The target was a bacterial nuclear transport factor 2 family protein.

Target sequence: MQTTRDLTAIGETVHTYFEGMHLGDTARLRQAFHPQAFLFGYFNDAFCHDSLDAWMREVESTPKPAENGEPFDMRIVATDVTGRVATVKVAALYLGLRFTDYLTLAQFGERWQIVNKAYHHD

Starting nanobody, numbered sequentially along the chain: QVQLQESGGGLVQAGGSLRLSCAASGFTSIIYSNGWYRQAPGKEREFVAWISFDGKLYYADSVKGRFTISRDNAKNTVYLQMNSLKPEDTAVYYCARTDIIGGEIYNYWGQGTQVTVSS

Here is the predicted structure of the unmutated complex.
């Protein structure tokens, strides 16, 4: 009961993240992410780290994938939930690159939000 | 088993209107998002409109003010009202659906319906 309900809420948050990325919607992304979330990862072999606010500015300055001919191709690979924390592995096409994301989520009241994204692209 | 069926396409004069429908059958999820994409000959498929599982609406800049997406959950049908049609709206229109079931996300596409806008 609680596990099924948690999986559904996590799925809604991850789908909100996918919509925000594909449609270039920073308000949608802020719904999915905790305000104090950080992003860490590798882009062109360089280690990157960004606050949520910094990343939102990058998204706003980037052409929206949906309006730039990019197909929607984002899916959940695996989800693992323990109590009020979870990890979700994502495979996503974004801006022509094949990303693997490791998302860490936490529950705040009835909501699940992404508190960390670690990423690598092929 | 599951199906998305578009209808309502056709030939229309510039400035005219069409209403596309996308009837869904065989789906069991109660949490889903819907959308419309289009593809003109020689072009990549492009986004037109989207209605999220929580009711938020999105439109491509090229159709804002002219197109309206709506959803009737009781009839399992999504609509695209297209007004003030232009020749550049000529394309095959595909309805799309994303289901959220447990911790999984599933994507489905219809077969497409042709819209042709003559000048």
């Amino acid at each position: 009961m609680q596990t099924t309900r948690d999986l559904t809420a996590i799925g809604e948050t991850v789908h909100t993240y996918f919509e925000g990325m594909h449609l270039g919607d920073t308000a949608r992304l802020r719904q999915a992410f905790h305000p104090q979330a950080f992003l860490f990862g590798y882009f062109n072999d360089a280690f990157c780290h960004d606050s949520l606010d910094a990343w939102m500015r990058e998204v706003e300055s980037t052409p929206k994938p949906a309006e730039n001919g990019e197909p929607f191709d984002m899916r959940i690979v695996a989800t693992d939930v323990t109590g009020r924390v979870a990890t979700v592995k994502v495979a996503a096409l974004y801006l022509g690159l094949r990303f693997t994301d490791y998302l860490t989520l936490a529950q705040f009241g009835e909501r699940w939000q992404i508190v960390n994204k670690a990423y690598h692209h092929d | 088993q599951v199906q998305l069926q578009e209808s309502g396409g056709g030939l229309v004069q510039a400035g005219g209107s069409l209403r596309l429908s996308c009837a869904a059958s065989g789906f069991t999820s109660i949490i889903y998002s819907n959308g419309w994409y289009r593809q003109a000959p020689g072009k990549e498929r492009e986004f037109v409109a989207w209605i999220s599982f929580d009711g938020k609406l999105y439109y491509a800049d090229s159709v804002k003010g002219r197109f309206t997406i709506s959803r009737d959950n009781a009839k399992n049908t999504v609509y695209l009202q297209m007004n003030s049609l232009k020749p550049e709206d000529t394309a095959v229109y595909y309805c799309a659906r994303t289901d959220i079931i447990g911790g999984e996300i599933y994507n489905y596409w219809g077969q497409g319906t042709q819209v042709t806008v003559s000048s």

All structures and binding effects described here, however plausible, were computed rather than measured.

## Variant 1

The mutation Thr98→Ser removed a methyl group from a CDR3 residue that lay against target His15. Predicted affinity rose sharply, and the variant became the current lead. Ser98 formed a hydrogen bond to His15, while binder Trp50 gained contact with target Leu23 and Phe72. The smaller side chain probably let the surfaces settle closer together while keeping a hydroxyl available.

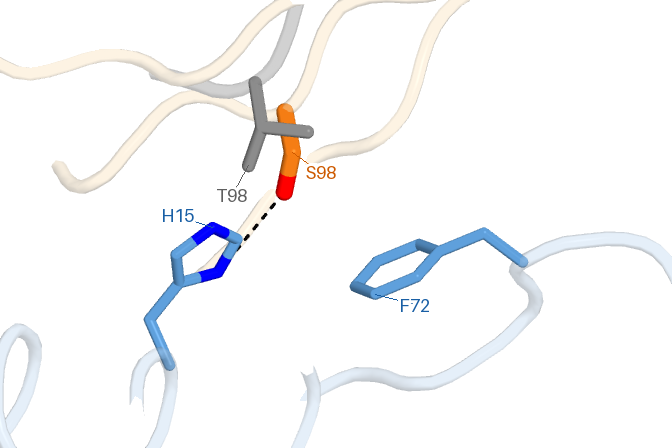
Thr98→Ser beside target His15 and Phe72, with the old side chain gray, the new one orange and target residues blue. Each close-up shows one of several predicted models, with close polar atoms joined by dashes; only those that persist from model to model count as bonds in the text.

## Variant 2

Tyr58→Ser/Gly102→Leu/Asn107→Tyr altered CDR2 and CDR3. Tyr58 had covered target Leu23 and hydrogen-bonded to Asp25, Gly102 had grazed Leu7, and Asn107 had engaged Phe72 and the Met74 backbone. Computed binding went down. Ser58 bonded to target Arg28, Leu102 reached Thr4 and Tyr107 kept its predecessor's partners, but binder Asp54 lost its salt bridge to Arg28. Losing that bridge and the ring at position 58 may have outweighed the gains.

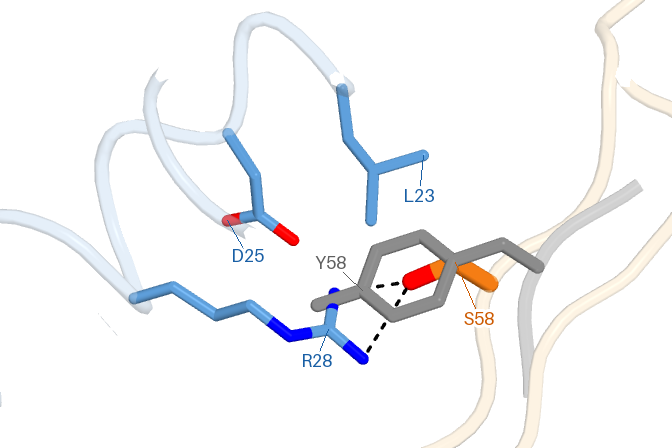
Tyr58→Ser with target Leu23, Asp25 and Arg28.

## Variant 3

In CDR2, Lys56→Arg replaced a side chain resting on target Arg28. Predicted affinity was essentially unchanged, and lysine was retained. Arg56 formed a salt bridge with target Asp25 but also placed its positive charge near Arg28, so attraction and repulsion may have cancelled.

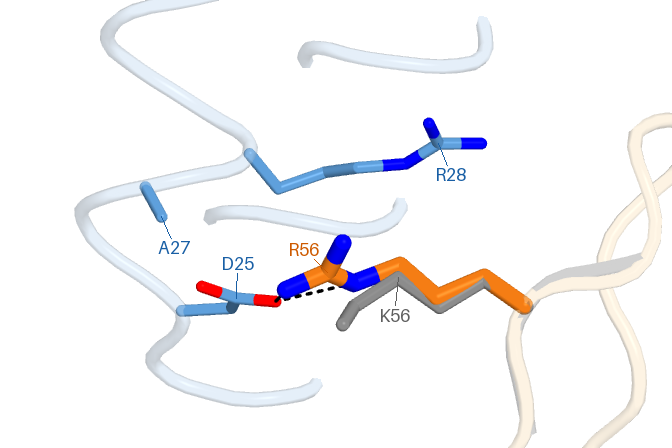
Lys56→Arg near target Asp25, Ala27 and Arg28.

## Variant 4

Ile105→Phe enlarged the CDR3 residue seated among target Val14, His15, Phe18 and Ile76. The change was computed to be strongly unfavorable. The ring kept those neighbors and added Gly11 and Arg75, but the backbone hydrogen bond between binder Gly103 and target Leu7 disappeared. The extra bulk probably displaced the loop, at a cost that broader contact could not repay.

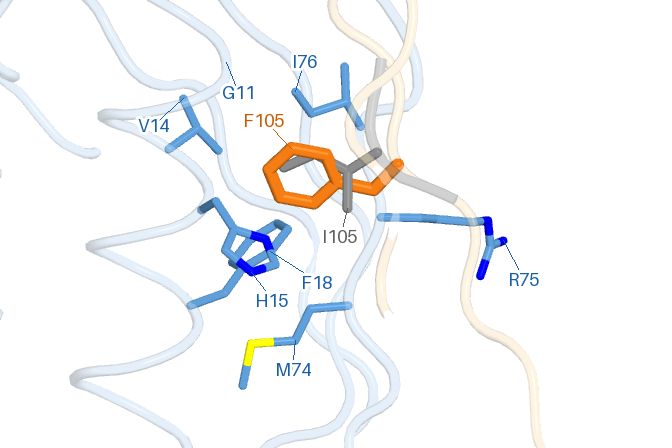
Ile105→Phe among target Val14, His15, Phe18 and Ile76.

## Variant 5

Ile31→Lys/Gly103→Ala changed a CDR1 residue lying against target Glu12 and the CDR3 glycine bonded to the backbone of target Leu7. Computed binding went up, and both mutations entered the current lead. Lys31 made a salt bridge with Glu12, while Ala103 preserved the backbone bond and nestled against target Leu7 and Thr79. Either the charge pair or the added methyl, which also restricts backbone flexibility, could have been responsible.

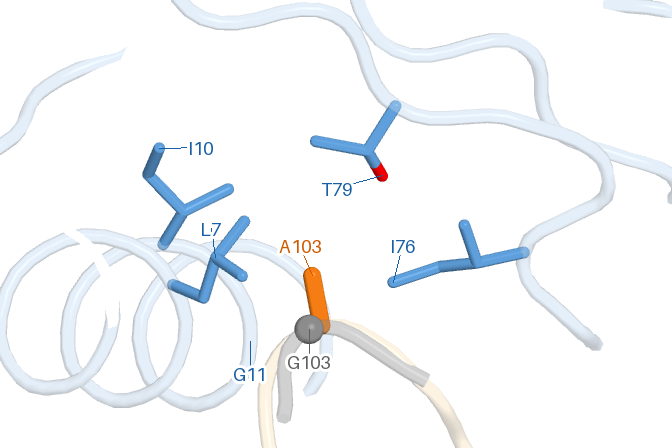
Gly103→Ala with target Leu7, Ile10 and Thr79.

## Variant 6

Ile101→Glu introduced a charge at a CDR3 position with no persistent target contact. Predicted affinity held level, and the mutation was not adopted. Glutamate likewise found no partner, suggesting that the position faced solvent.

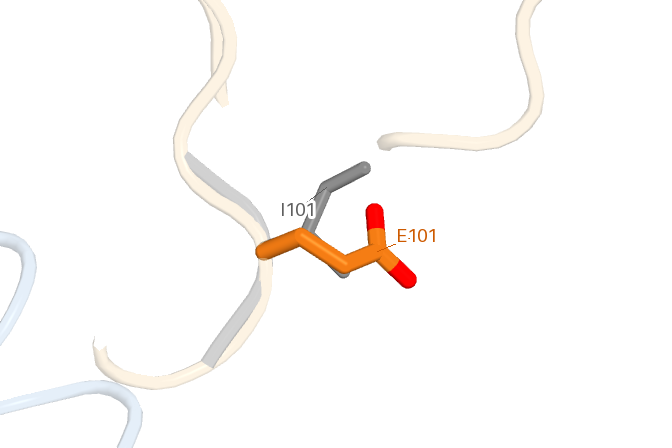
Ile101→Glu, with no target residue near enough to draw.

## Variant 7

Ser52→Asp/Asp54→Thr/Tyr58→Phe altered the CDR2 residues that had formed, respectively, a hydrogen bond to target Glu19, a salt bridge with Arg28 and a hydrogen bond to Asp25. The variant was far inferior by the score. It could not be placed reliably on the target, leaving its contacts unknown. A carboxylate beside Glu19 would plausibly be repelled, and the other mutations removed groups that had anchored the loop.

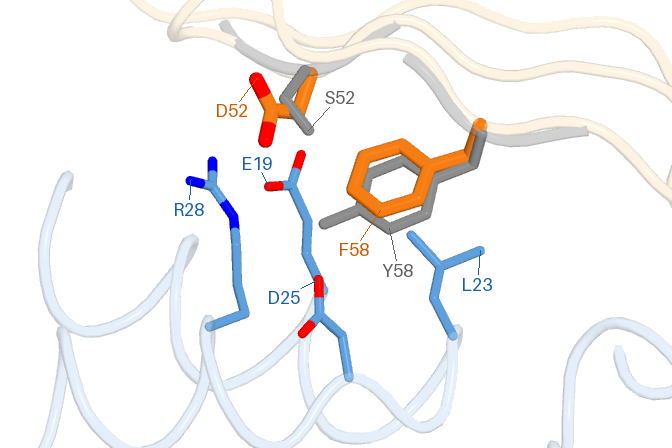
Tyr58→Phe and Ser52→Asp, overlaid on the earlier pose, with target Glu19, Leu23, Asp25 and Arg28.

## Variant 8

Lys31→Thr/Gly102→Leu replaced the CDR1 partner of target Glu12 and a CDR3 glycine that skimmed target Leu7, Thr8 and Gly11. Predicted affinity fell. Thr31 scarcely reached Glu12, whereas Leu102 leaned on Thr4 and Leu7. The lost salt bridge or the lost flexibility of glycine might explain the decline; Leu102 had also been present in variant 2.

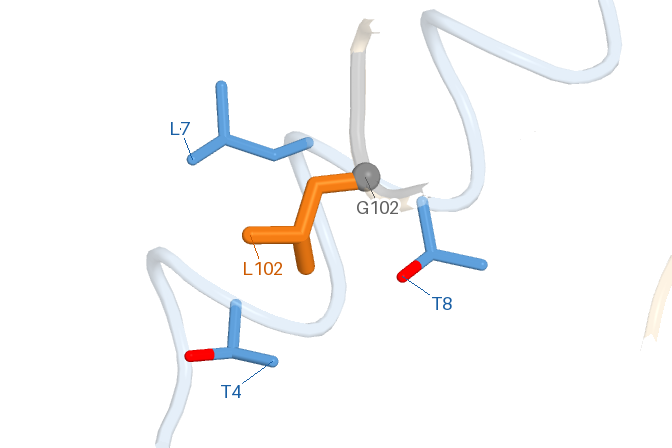
Gly102→Leu beside target Thr4, Leu7 and Thr8.

## Variant 9

Ser98→Lys/Ile105→Asp put charges into CDR3. In the current lead, Ser98 only brushed target His15 and Phe72, while Ile105 occupied the largely hydrophobic patch around target Phe18. Computed binding went down steeply. Lys98 reached the target's Met74 backbone and Asp105 its Ile76 backbone, but position 105 lost Val14 and Phe18. The cost of stripping water from charged groups probably exceeded the value of these hydrogen bonds.

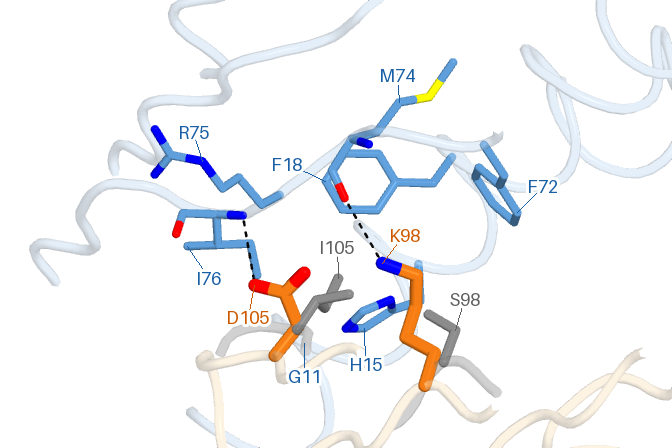
Ile105→Asp and Ser98→Lys with target His15, Phe18, Met74 and Ile76.

## Variant 10

Also in CDR3, Gly102→Val/Asn107→Arg changed the glycine near target Leu7 and the asparagine that met target Phe72 and the Met74 backbone. The pair was computed to be highly unfavorable. Val102 contacted Leu7 and Arg107 stayed on Phe72, but the hydrogen bond to Met74 was gone. Arginine may have been too long to make it, and the branched valine may have strained the loop.

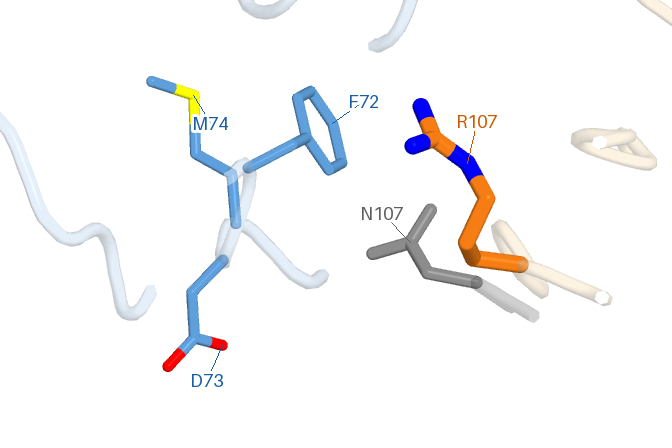
Asn107→Arg near target Phe72, Asp73 and Met74.

## Variant 11

Phe53→Val/Ser98→Phe removed a CDR2 ring from target Glu12 and His15 and added one in CDR3, where serine lightly touched His15 and Phe72. A large fall in predicted affinity followed. Val53 made only glancing contact, and Phe98 pressed on His15 and Phe72. Hydrogen bonds from binder Ser33 to target Glu19 and from binder Asn107 to target Met74 were lost, consistent with crowding at position 98 alongside a gap at 53.

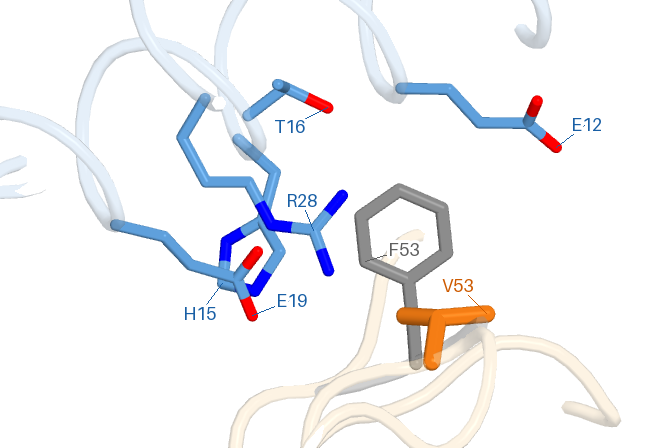
Phe53→Val with target Glu12, His15 and Glu19.

## Variant 12

Ile30→Asp affected a CDR1 residue that had no stable partner on the target. Computed binding stayed about the same, and the current lead stood. Asp30 also remained outside the interface, which probably explained the tolerance, although binder Ser52 gained a hydrogen bond to target Arg28.

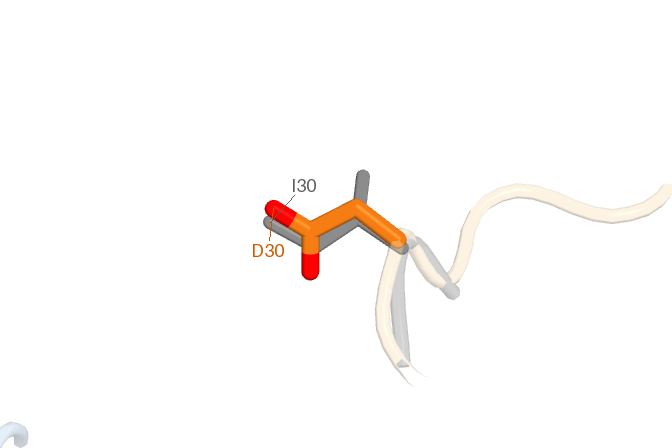
Ile30→Asp, with no target residue within drawing range.

## Variant 13

Tyr58→Phe/Ile105→Leu/Asn107→Pro changed the CDR2 residue bonded to target Asp25 and the CDR3 residues on the target's Phe18 patch and Met74 backbone. By the score, this variant was greatly inferior. Phe58 and Pro107 still touched the target but lost their hydrogen bonds, Leu105 had no lasting contact, and binder Ala103 lost its bond to target Leu7. CDR3 appeared to have shifted, perhaps because proline constrained its backbone, so leucine could not be judged separately.

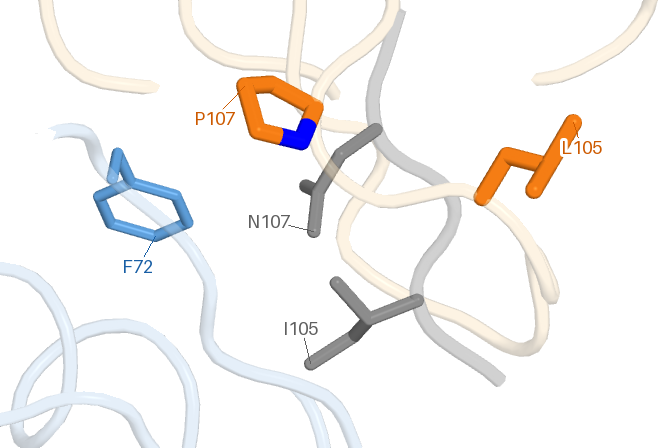
Ile105→Leu and Asn107→Pro near target Phe72, with the old binder overlaid on the new pose.

## Variant 14

Phe53→His exchanged the CDR2 ring lying across target Glu12 and His15 for a smaller, more polar one. Predicted affinity fell. His53 kept Glu12 but lost His15, and new hydrogen bonds from binder Ser52 and Tyr58 to target Arg28 did not compensate. Together with variant 11, this suggested that spanning both helix residues required a large nonpolar side chain.

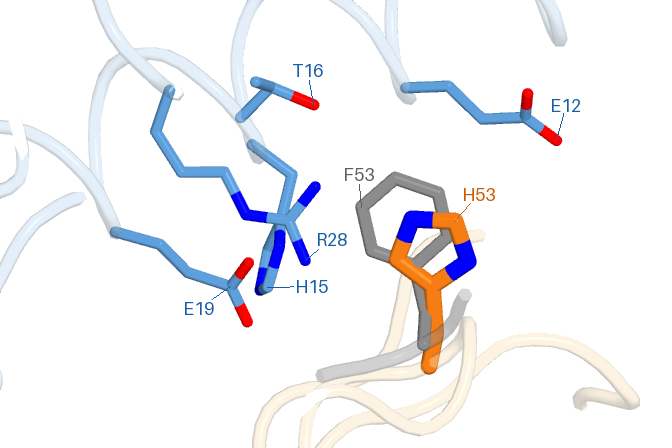
Phe53→His beside target Glu12, His15 and Thr16.

## Variant 15

Ser33→Lys lengthened the CDR1 residue that hydrogen-bonded to target Glu19. The mutation was computed to be severely unfavorable, and no dependable binding geometry emerged. Although lysine complements glutamate in charge, there was probably too little room for it where serine had fitted.

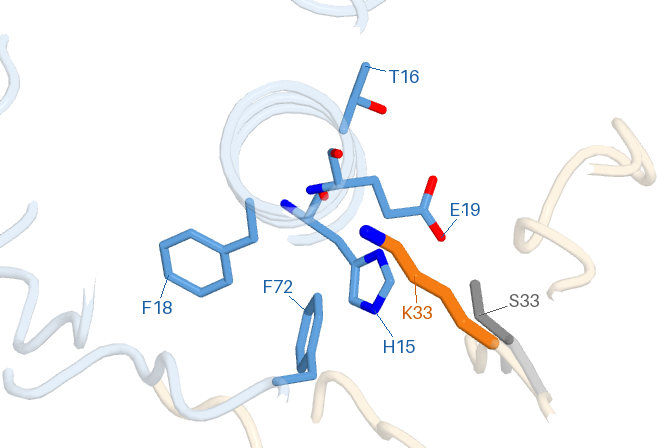
Ser33→Lys, overlaid on the earlier pose, with target His15, Phe18 and Glu19.

## Variant 16

Ile30→Asp/Lys31→Ile/Ile101→Glu combined mutations at noncontacting CDR1 and CDR3 positions with reversion of the lysine paired with target Glu12. Predicted affinity hardly moved, and the current lead was kept. Ile31 only grazed target Thr8 and Glu12, and neither new acid engaged the target. The salt bridge thus seemed dispensable, pointing indirectly to Ala103 as the useful change in variant 5.

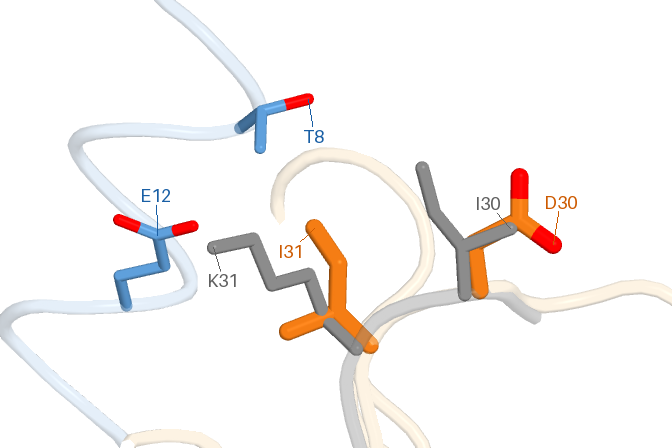
Lys31→Ile and Ile30→Asp with target Thr8 and Glu12.

## Variant 17

Lys56→Trp/Ile105→Met replaced a CDR2 residue loosely adjoining target Asp25 and Arg28, and the CDR3 isoleucine on the Phe18 patch. Computed binding went down. Trp56 spread over target Ala27, Arg28 and Gln31, Met105 traded target Val14 and Ile76 for Phe72 and Met74, and binder Ser52 lost its bond to target Glu19. Flexible methionine may have filled the patch less well, though tryptophan could also have disturbed CDR2.

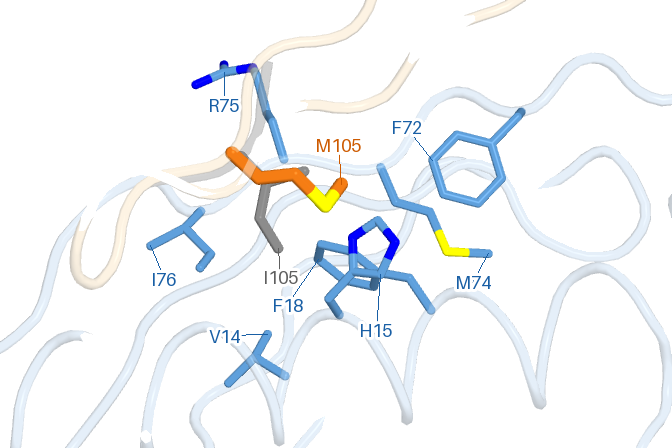
Ile105→Met among target Val14, Phe18, Phe72, Met74 and Ile76.

## Variant 18

Lys31→Ile/Ile101→Glu/Tyr106→Ser removed the CDR1 lysine bridging to target Glu12 and changed two CDR3 residues lacking steady contacts. Predicted affinity rose, making this the current lead. Ile31 touched the target only lightly, and Glu101 and Ser106 found no partners, but binder Ser52, Lys56 and Tyr58 gained contacts with target Arg28. Similar gains had accompanied inferior variants, so the contacts did not explain the rise. Comparison with variant 16 suggested an indirect effect of Ser106, although those designs also differed at position 30.

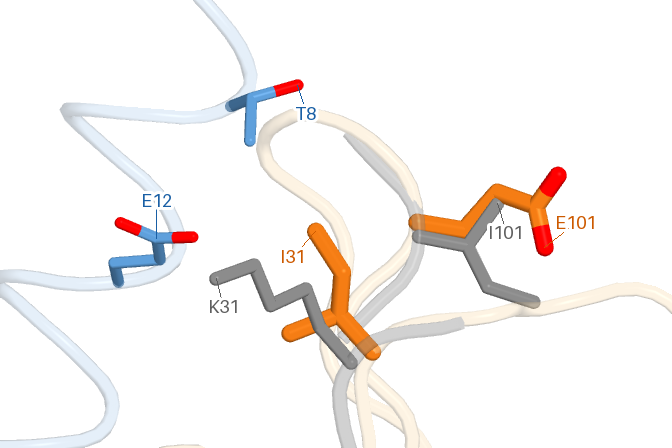
Lys31→Ile and Ile101→Glu, shown with target Thr8 and Glu12.

## The final design and the target's preferences

Variant 18 was the best design overall, with predicted affinity far above that of the starting nanobody. It carried Thr98→Ser/Ile101→Glu/Gly103→Ala/Tyr106→Ser, position 31 having returned to isoleucine.

Final sequence: QVQLQESGGGLVQAGGSLRLSCAASGFTSIIYSNGWYRQAPGKEREFVAWISFDGKLYYADSVKGRFTISRDNAKNTVYLQMNSLKPEDTAVYYCARSDIEGAEISNYWGQGTQVTVSS

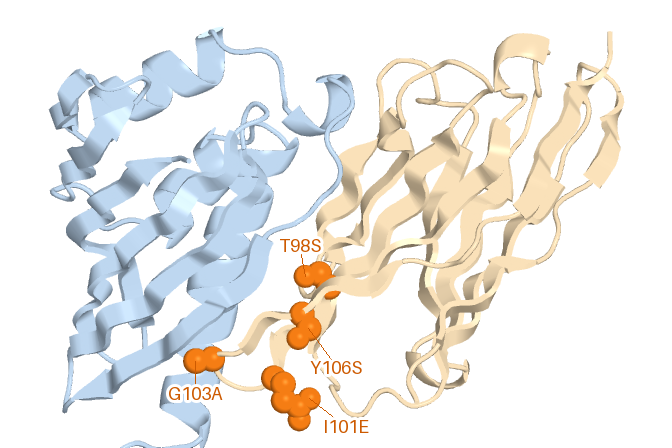
The final complex, with the target pale blue, the binder pale orange and side chains that differ from the start as orange spheres.

In CDR3, the predictions favored close fit over added bulk. The clearest preferences were a small hydroxyl side chain at 98, beside target His15, and isoleucine at 105, against target Val14, Phe18 and Ile76. Less direct evidence, from combined mutations, supported glycine at 102, alanine at 103 against target Leu7 and Thr79, serine at 106, and asparagine at 107 for the target's Met74 backbone.

Elsewhere, the favored designs surrounded target Glu19 with hydrogen bonds from binder Ser33, Trp50 and Ser52, laid Phe53 across target Glu12 and His15, and met target Arg28 and Asp25 with Asp54 and Tyr58. Framework Tyr37 and Phe47 contacted target His22 and Leu23 but were never varied. Binder positions 30, 31 and 101 appeared tolerant, and 56 accepted arginine. The predictions argued against large or charged residues at 33 and 98, an aromatic or acidic residue at 105, a smaller side chain at 53, and new contacts gained at the expense of the hydrogen bonds between CDR3 and the target backbone.